Mutating a nanobody against an integron gene cassette protein

A proline followed by two aspartates, in a loop of a bacterial integron gene cassette protein, marked the site studied here. Nearby lay a strand and a helix bearing both acidic and hydrophobic side chains. The binder was a nanobody, with three variable loops (CDR1 to CDR3) on a framework. Every structure, and every gain, loss or tie reported here, was a computational estimate rather than a measurement.

Target sequence: MFQLNVSDLLASYPGDSRELAFEGEVIPGYYPDITFTSPLDFTVKLIALDDGVEVVFESLQTEVQYEGNTHTISLSNVPRTFKELYDPIAPDDIKFIEKGNIDMKEILYEEILMAIL

Starting binder sequence: QVQLQESGGGLVQAGGSLRLSCAASGNIFNIYYMGWYRQAPGKERELVASIFLNIYTKYADSVKGRFTISRDNAKNTVYLQMNSLKPEDTAVYYCAALARIYSSDGSTTVKNYLYWGQGTQVTVSS

In silico complex, binder last:
């Protein structure tokens, strides 16, 4: 569901972009230590780079329970990097494009955790 | 500003052990990545081991099974236990950390900052 094909964007000019909005999303069971207590709303801007795609969470809104506490998540303009070429020594917040696809679920989980922790 | 201070380096005979420590100080909130890198003379700096989100550890193939990274979040300190040391482990070892700062002005703007320690020498004699 949150896997996006970016092959057309990768073939475009650096700086070209796409904007996507996701409203009222429910992600049951994917995040085992997080319980959503409101729908997940987020807007992303996908930006072509010379060597990958930048994913900018322009907005991300939800409410979650984590370890018995309720957290309101409200983020804007959070950049994440997906590189075309695998680099085994890159820090783990750098992700990689696989067969023209990016995985949004993993970076959503990470951003929610970083905002809580 | 975050400051990283390495300690625990030194001279050791092949087969020996050392434990490196890297203590973070300053504005240490939201450190989400800590890692050890090394650089031998005439070589490029390389990743040795890292810990991401206090959950995910990663090791260079050359050190798997011999080195162990761990983190004490209460002290904002990362450790590298180095066992079965070899002469090819000789290098300056650097601690690195990534920190994230969120703006609180109603626009949650993220800035990621990479910090490096000054390095600690590890020399493994044959």
């Amino acid at each position: 569901m949150f896997q996006l094909n970016v092959s057309d964007l990768l073939a475009s000019y650096p700086g070209d972009s796409r904007e996507l909005a996701f409203e009222g999303e429910v992600i049951p069971g994917y995040y085992p230590d997080i319980t959503f207590t409101s729908p997940l709303d987020f807007t992303v801007k996908l930006i072509a780079l010379d060597d990958g795609v930048e994913v900018v969470f322009e907005s991300l809104q939800t409410e979650v329970q984590y370890e018995g506490n309720t957290h309101t998540i409200s983020l804007s303009n959070v950049p994440r990097t997906f590189k075309e070429l695998y680099d085994p020594i890159a820090p783990d917040d750098i992700k990689f494009i696989e067969k023209g696809n990016i995985d949004m679920k993993e970076i959503l989980y990470e951003e929610i955790l970083m905002a809580i922790l | 500003q975050v400051q990283l201070q390495e300690s625990g380096g030194g001279l050791v005979q092949a087969g020996g052990s050392l434990r490196l420590s890297c203590a973070a100080s300053g504005n240490i909130f939201n450190i989400y990545y800590m890692g050890w890198y090394r650089q031998a003379p005439g070589k490029e700096r390389e990743l040795v081991a890292s810990i991401f989100l206090n959950i995910y550890t990663k090791y260079a193939d050359s050190v798997k099974g011999r080195f162990t990274i761990s983190r004490d979040n209460a002290k904002n300190t990362v450790y590298l236990q180095m066992n079965s040391l070899k002469p090819e482990d000789t290098a300056v070892y650097y601690c690195a950390a990534l920190a994230r700062i969120y703006s609180s002005d109603g626009s949650t703007t993220v800035k990621n900052y990479l910090y490096w320690g000054q390095g600690t020498q590890v020399t493994v004699s044959s």

Residues were numbered sequentially along each chain, not by an antibody scheme. Each mutant carried one binder mutation and was compared with the working design, the best found up to that point.

1. Phe52Ala removed a CDR2 ring that lay against the target's Asp92, Asp93, Glu110 and Met114. Swapping in alanine left a weaker predicted binder, and the mutation was dropped. No reliable pose emerged. The ring had spanned the target's loop and helix, a gap that a methyl group probably could not fill.

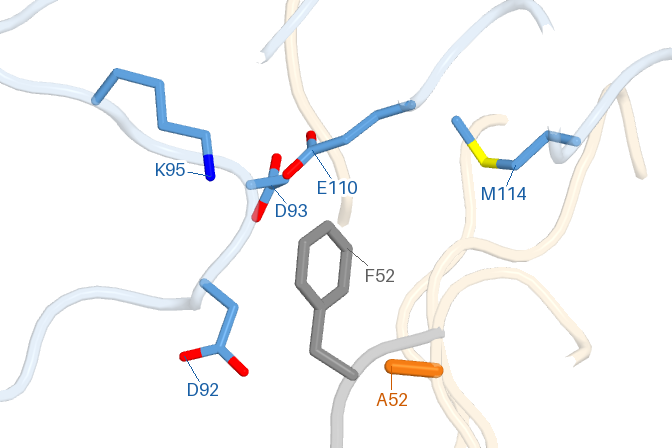
Phe52Ala beside target Asp92, Asp93, Glu110 and Met114, with the old side chain gray, the new one orange and target residues blue. Here and below, any dashes link polar atoms that lie close in one sampled model; a bond that most other predictions lack is treated as absent in the text.

2. Phe52Leu replaced the same ring, between the aspartates and the helix, with a branched hydrophobic side chain. With this mutation, predicted affinity fell, so phenylalanine stayed. The pose was again uncertain. Taken with alanine, this suggested that the position needed the ring's size or flatness as well as its hydrophobicity.

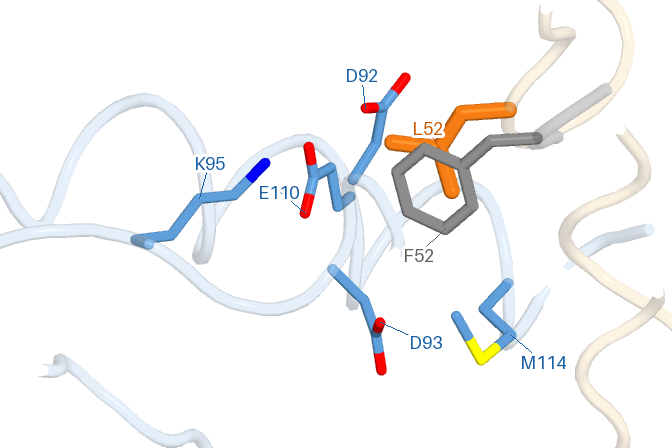
Phe52Leu beside target Asp92, Asp93, Glu110 and Met114.

3. Ser107Tyr enlarged a CDR3 residue that only grazed the target's Ser76 and Asn77. When it was introduced, modelled binding weakened, and serine was kept. The mutant could not be placed with confidence, so it was only an inference that the ring was too bulky beside this strand.

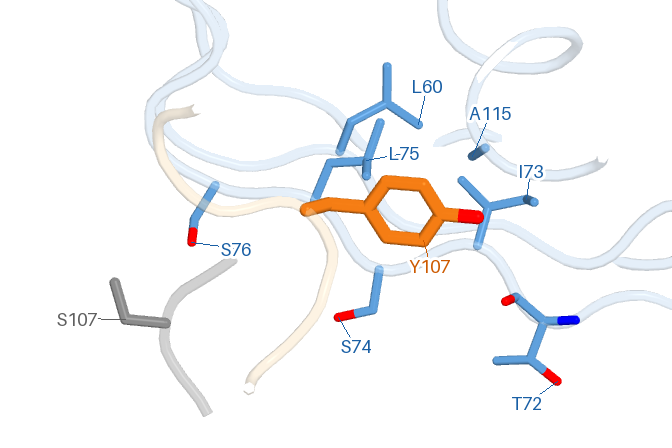
Ser107Tyr, laid onto the earlier design's pose, near target Ser74, Leu75 and Ser76.

4. Tyr33Leu altered a CDR1 residue that rested on the target's Pro91. It was expected to weaken the complex and was set aside. No dependable pose was found. Aromatic rings stack well on proline, and leucine may have lacked the flat face to do so.

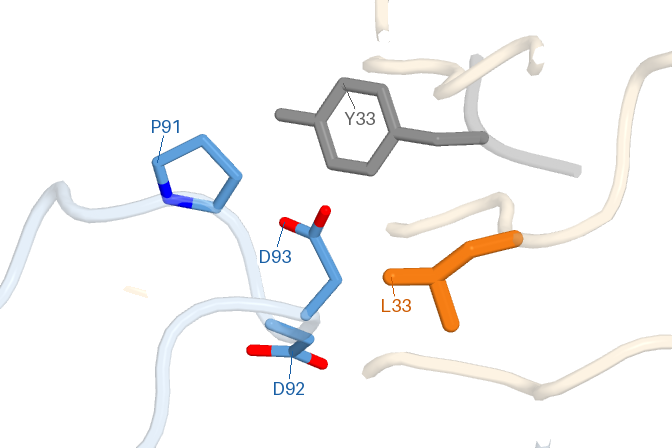
Tyr33Leu near target Pro91, Asp92 and Asp93.

5. Leu114Gln put a polar side chain at a CDR3 position with no lasting target contact. The swap gave a stronger predicted binder, which became the working design. Glutamine only brushed the target's Pro91, but the pose shifted. Binder Tyr33 left Pro91 for Asp93 and Glu110, hydrogen-bonding to the latter, while binder Tyr32 lost Asp93. The benefit was probably indirect.

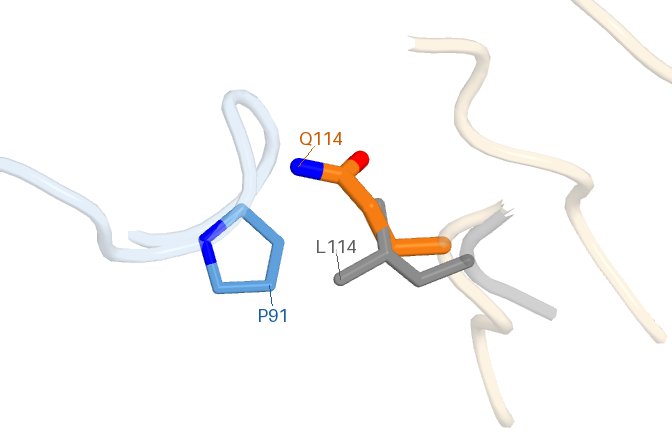
Leu114Gln near target Pro91, with the old binder laid onto the new pose.

6. Ser107Asp added a negative charge where serine now just reached the target's Ser76. Computed affinity held steady, and the working design was unchanged. Aspartate only grazed Asn77. Elsewhere, binder Ser50 gained a hydrogen bond to Asp92 and Gln114 settled on Pro91, while Tyr33 lost Asp93. This peripheral position seemed to accept a small side chain more readily than the earlier tyrosine.

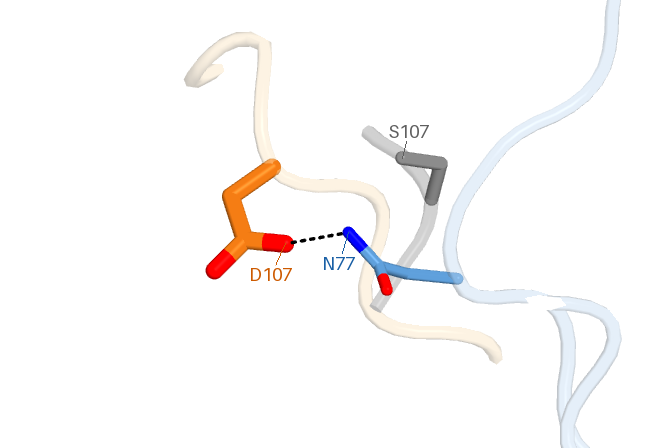
Ser107Asp near target Asn77, with the old binder laid onto the new pose.

7. Lys58Arg changed a CDR2 lysine that, in the current pose, formed a salt bridge with the target's Glu106 but lay near the like charge of Lys95. When it was introduced, predicted binding improved, and it was carried forward. The pose shifted again, with arginine pairing with Asp92 and hydrogen-bonding to the backbone of Pro88 and Ala90. Binder Tyr32 regained Asp93, and Tyr33 returned to Pro91. Arginine's forked tip can donate hydrogen bonds to several partners at once, which probably suited this loop.

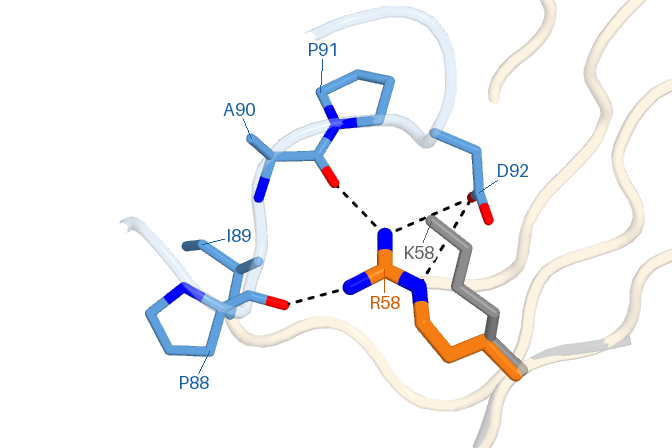
Lys58Arg with the target loop from Pro88 to Asp92, the old binder laid onto the new pose.

8. Leu98Arg placed a positive charge at a CDR3 position that leaned on the target's Pro91. It was expected to strengthen the complex and joined the working design. Arginine kept Pro91 and added packing and a salt bridge with Asp93, apparently serving both the nonpolar ring and the acid. Binder Val110 and Asn112 also gained contacts with the target strand at Asn77 and Pro79, although Tyr102 lost Leu75.

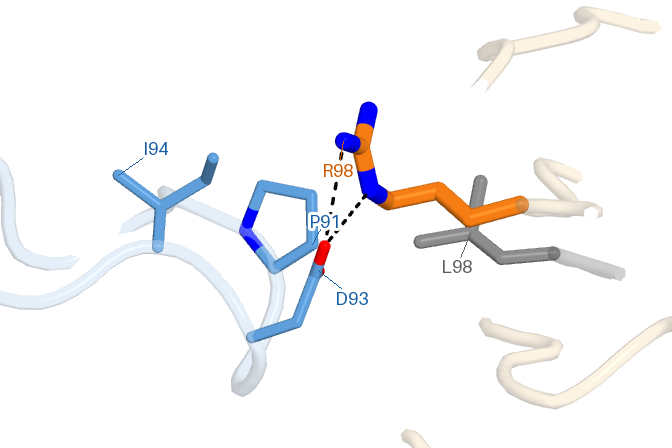
Leu98Arg near target Pro91, Asp93 and Ile94.

9. Tyr113Ile replaced a CDR3 ring that had no consistent contact with the target. Swapping in isoleucine produced a stronger predicted binder, and the mutation was kept. Isoleucine made no steady contact either, and binder Val110 lost its backbone hydrogen bond with the target's Asn77. The contacts did not explain the gain.

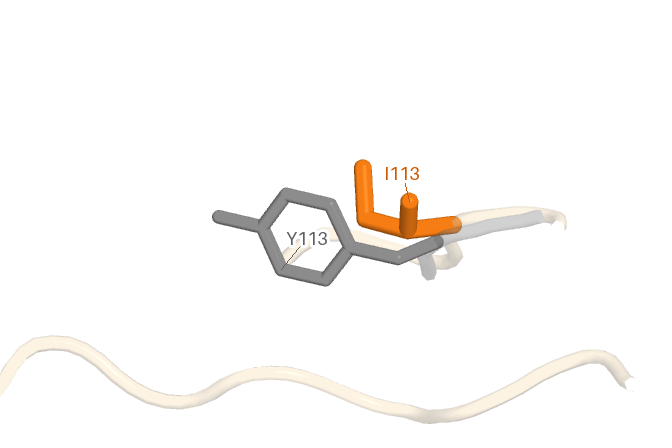
Tyr113Ile, with no target residue close enough to be drawn.

10. Arg100Ile removed a CDR3 charge that paired with the target's Glu111, on a side chain that also touched Met114 and lay near Arg80. Predicted affinity fell sharply, so arginine stayed. Isoleucine kept only Met114, and binder Val110 came off the strand. Binder Lys111 took up a salt bridge with Glu111, evidently without making up the loss. The original pairing seemed to outweigh any repulsion from Arg80.

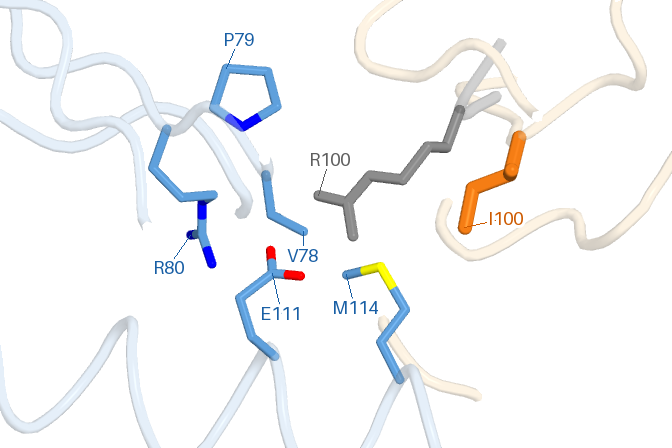
Arg100Ile among target Arg80, Glu111 and Met114.

11. Val110Gly stripped away a CDR3 side chain that sat against the target's Asn77 and Pro79. Modelled binding was left essentially unchanged, and valine was retained. Glycine made a backbone-to-backbone hydrogen bond with Asn77, and binder Tyr102 bonded to the backbone of Ser76. Such bonds may have offset the lost packing.

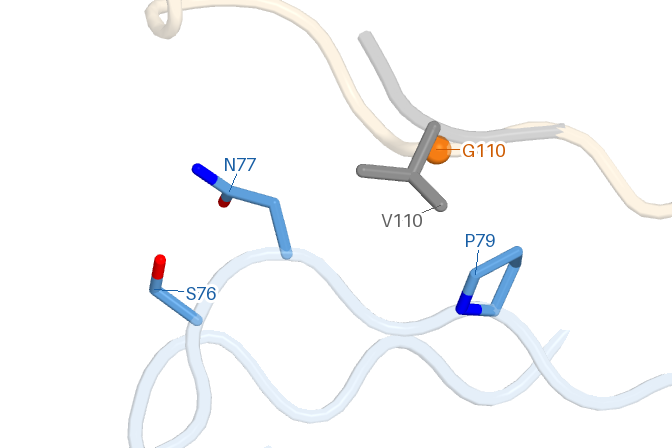
Val110Gly beside target Ser76, Asn77 and Pro79.

12. Tyr56His put a smaller, more polar ring at a CDR2 position that lay on Leu113 of the target's helix. It was expected to weaken the complex and was not adopted. Histidine lost Leu113 and only brushed Asp92, while binder Tyr37 lost its packing against Ile89. The smaller ring probably covered the leucine less well.

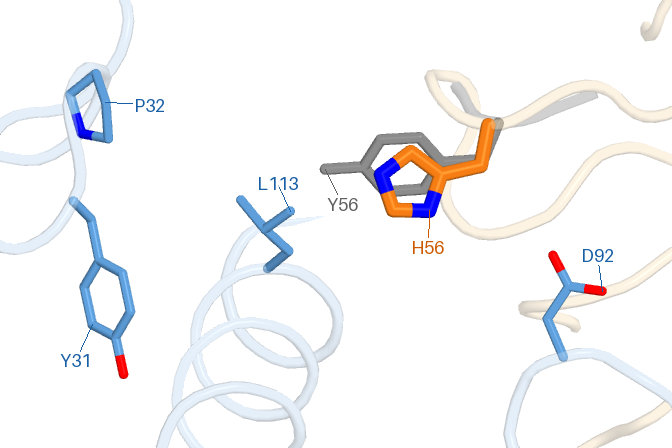
Tyr56His near target Tyr31, Pro32, Asp92 and Leu113.

13. Val110Tyr put a large ring in place of the valine touching the target's Asn77 and Pro79. The swap left an about equally good predicted binder, so valine remained. Tyrosine lay against Val78 and, like glycine, bonded backbone to backbone with Asn77. With such different sizes tolerated, side-chain identity seemed to matter little here.

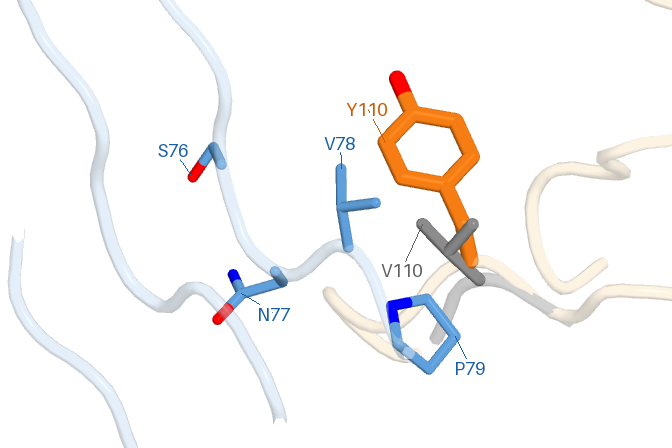
Val110Tyr along the target strand from Ser76 to Pro79.

14. Tyr56Leu exchanged the ring on the target's Leu113 for an aliphatic side chain. Computed affinity dropped steeply, and tyrosine was kept. Leucine lost that contact and only grazed the target's Tyr109, while binder Arg58 lost its hydrogen bond to Ala90. Since histidine had also fallen short, tyrosine's reach and broad face probably mattered more than hydrophobicity alone.

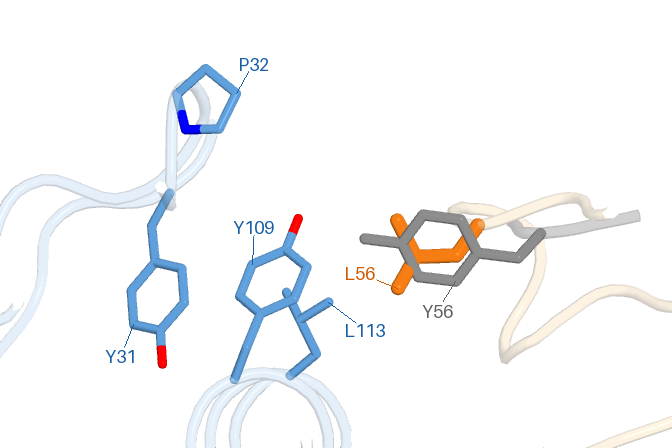
Tyr56Leu near target Tyr31, Pro32, Tyr109 and Leu113.

15. Asn112Asp turned a CDR3 amide, hydrogen-bonded to the backbone of the target's Pro79, into an acid. When it was introduced, predicted binding weakened greatly, and asparagine stayed. The bond disappeared, the new charge sat near the target's Asp93, and binder Val110 lost its strand contacts. A charged aspartate cannot donate to a backbone carbonyl, and repulsion probably added to the cost.

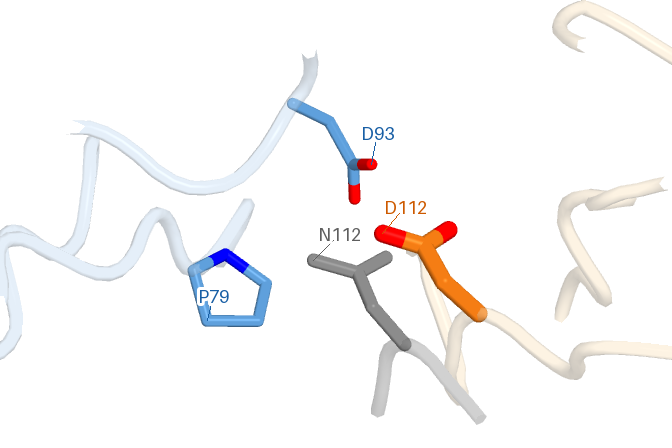
Asn112Asp near target Pro79 and Asp93.

16. Arg98Leu restored the original residue where arginine touched the target's Pro91 and paired with Asp93. It was expected to weaken the complex, so arginine remained. Leucine held only Pro91, and binder Val110 and Tyr37 lost packing contacts, although Tyr102 gained some. This mirrored mutant 8 and supported the inferred value of the salt bridge.

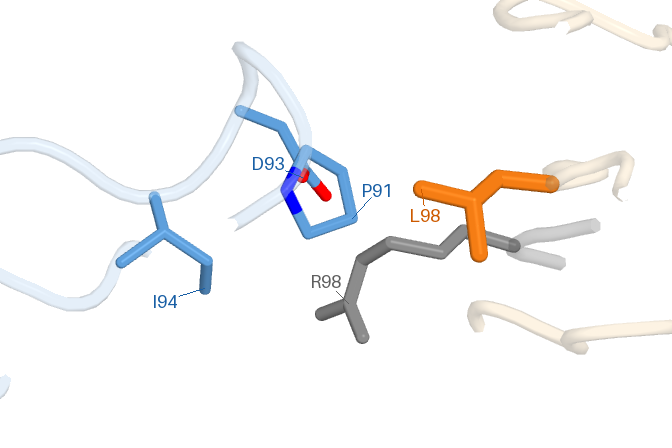
Arg98Leu near target Pro91, Asp93 and Ile94.

The best design overall carried Lys58Arg, Leu98Arg, Tyr113Ile and Leu114Gln. It was predicted to bind far better than the starting nanobody, and its interface was modelled with confidence.

Final binder sequence: QVQLQESGGGLVQAGGSLRLSCAASGNIFNIYYMGWYRQAPGKERELVASIFLNIYTRYADSVKGRFTISRDNAKNTVYLQMNSLKPEDTAVYYCAARARIYSSDGSTTVKNIQYWGQGTQVTVSS

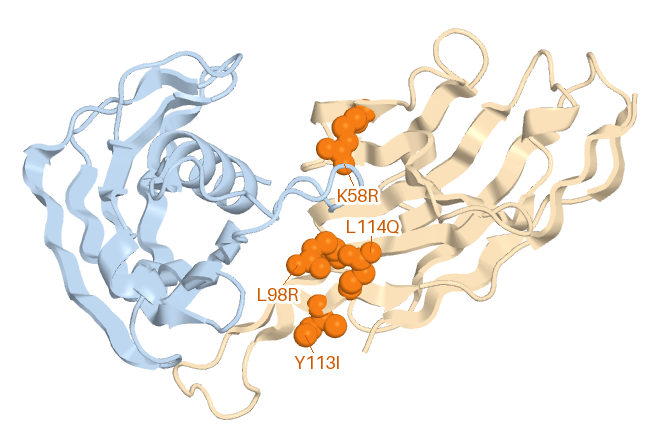
The whole final complex, with the target pale blue, the binder pale orange and the side chains that differ from the start as orange spheres.

The predictions favored a binder that met the target's acids with arginines: position 58 for Asp92 and the adjoining backbone, 98 for Asp93, and 100 for Glu111. They also favored large aromatic rings, with binder Tyr33 on Pro91, Phe52 between the loop and helix, and Tyr56 on Leu113. Position 112 was best served by a neutral hydrogen-bond donor for the backbone of target Pro79. Binder Tyr32, Tyr37, Leu47 and Leu53 also lined the interface but were never varied.

Binder position 110 tolerated very different sizes, while isoleucine at 113 and glutamine at 114 were favored for reasons that direct contacts left unclear. The changes to avoid, on these predictions, were shrinking the rings at 33, 52 or 56, replacing the arginines at 98 or 100 with hydrophobic residues, adding a bulky ring at 107, and placing an acid at 112, close to the target's Asp93.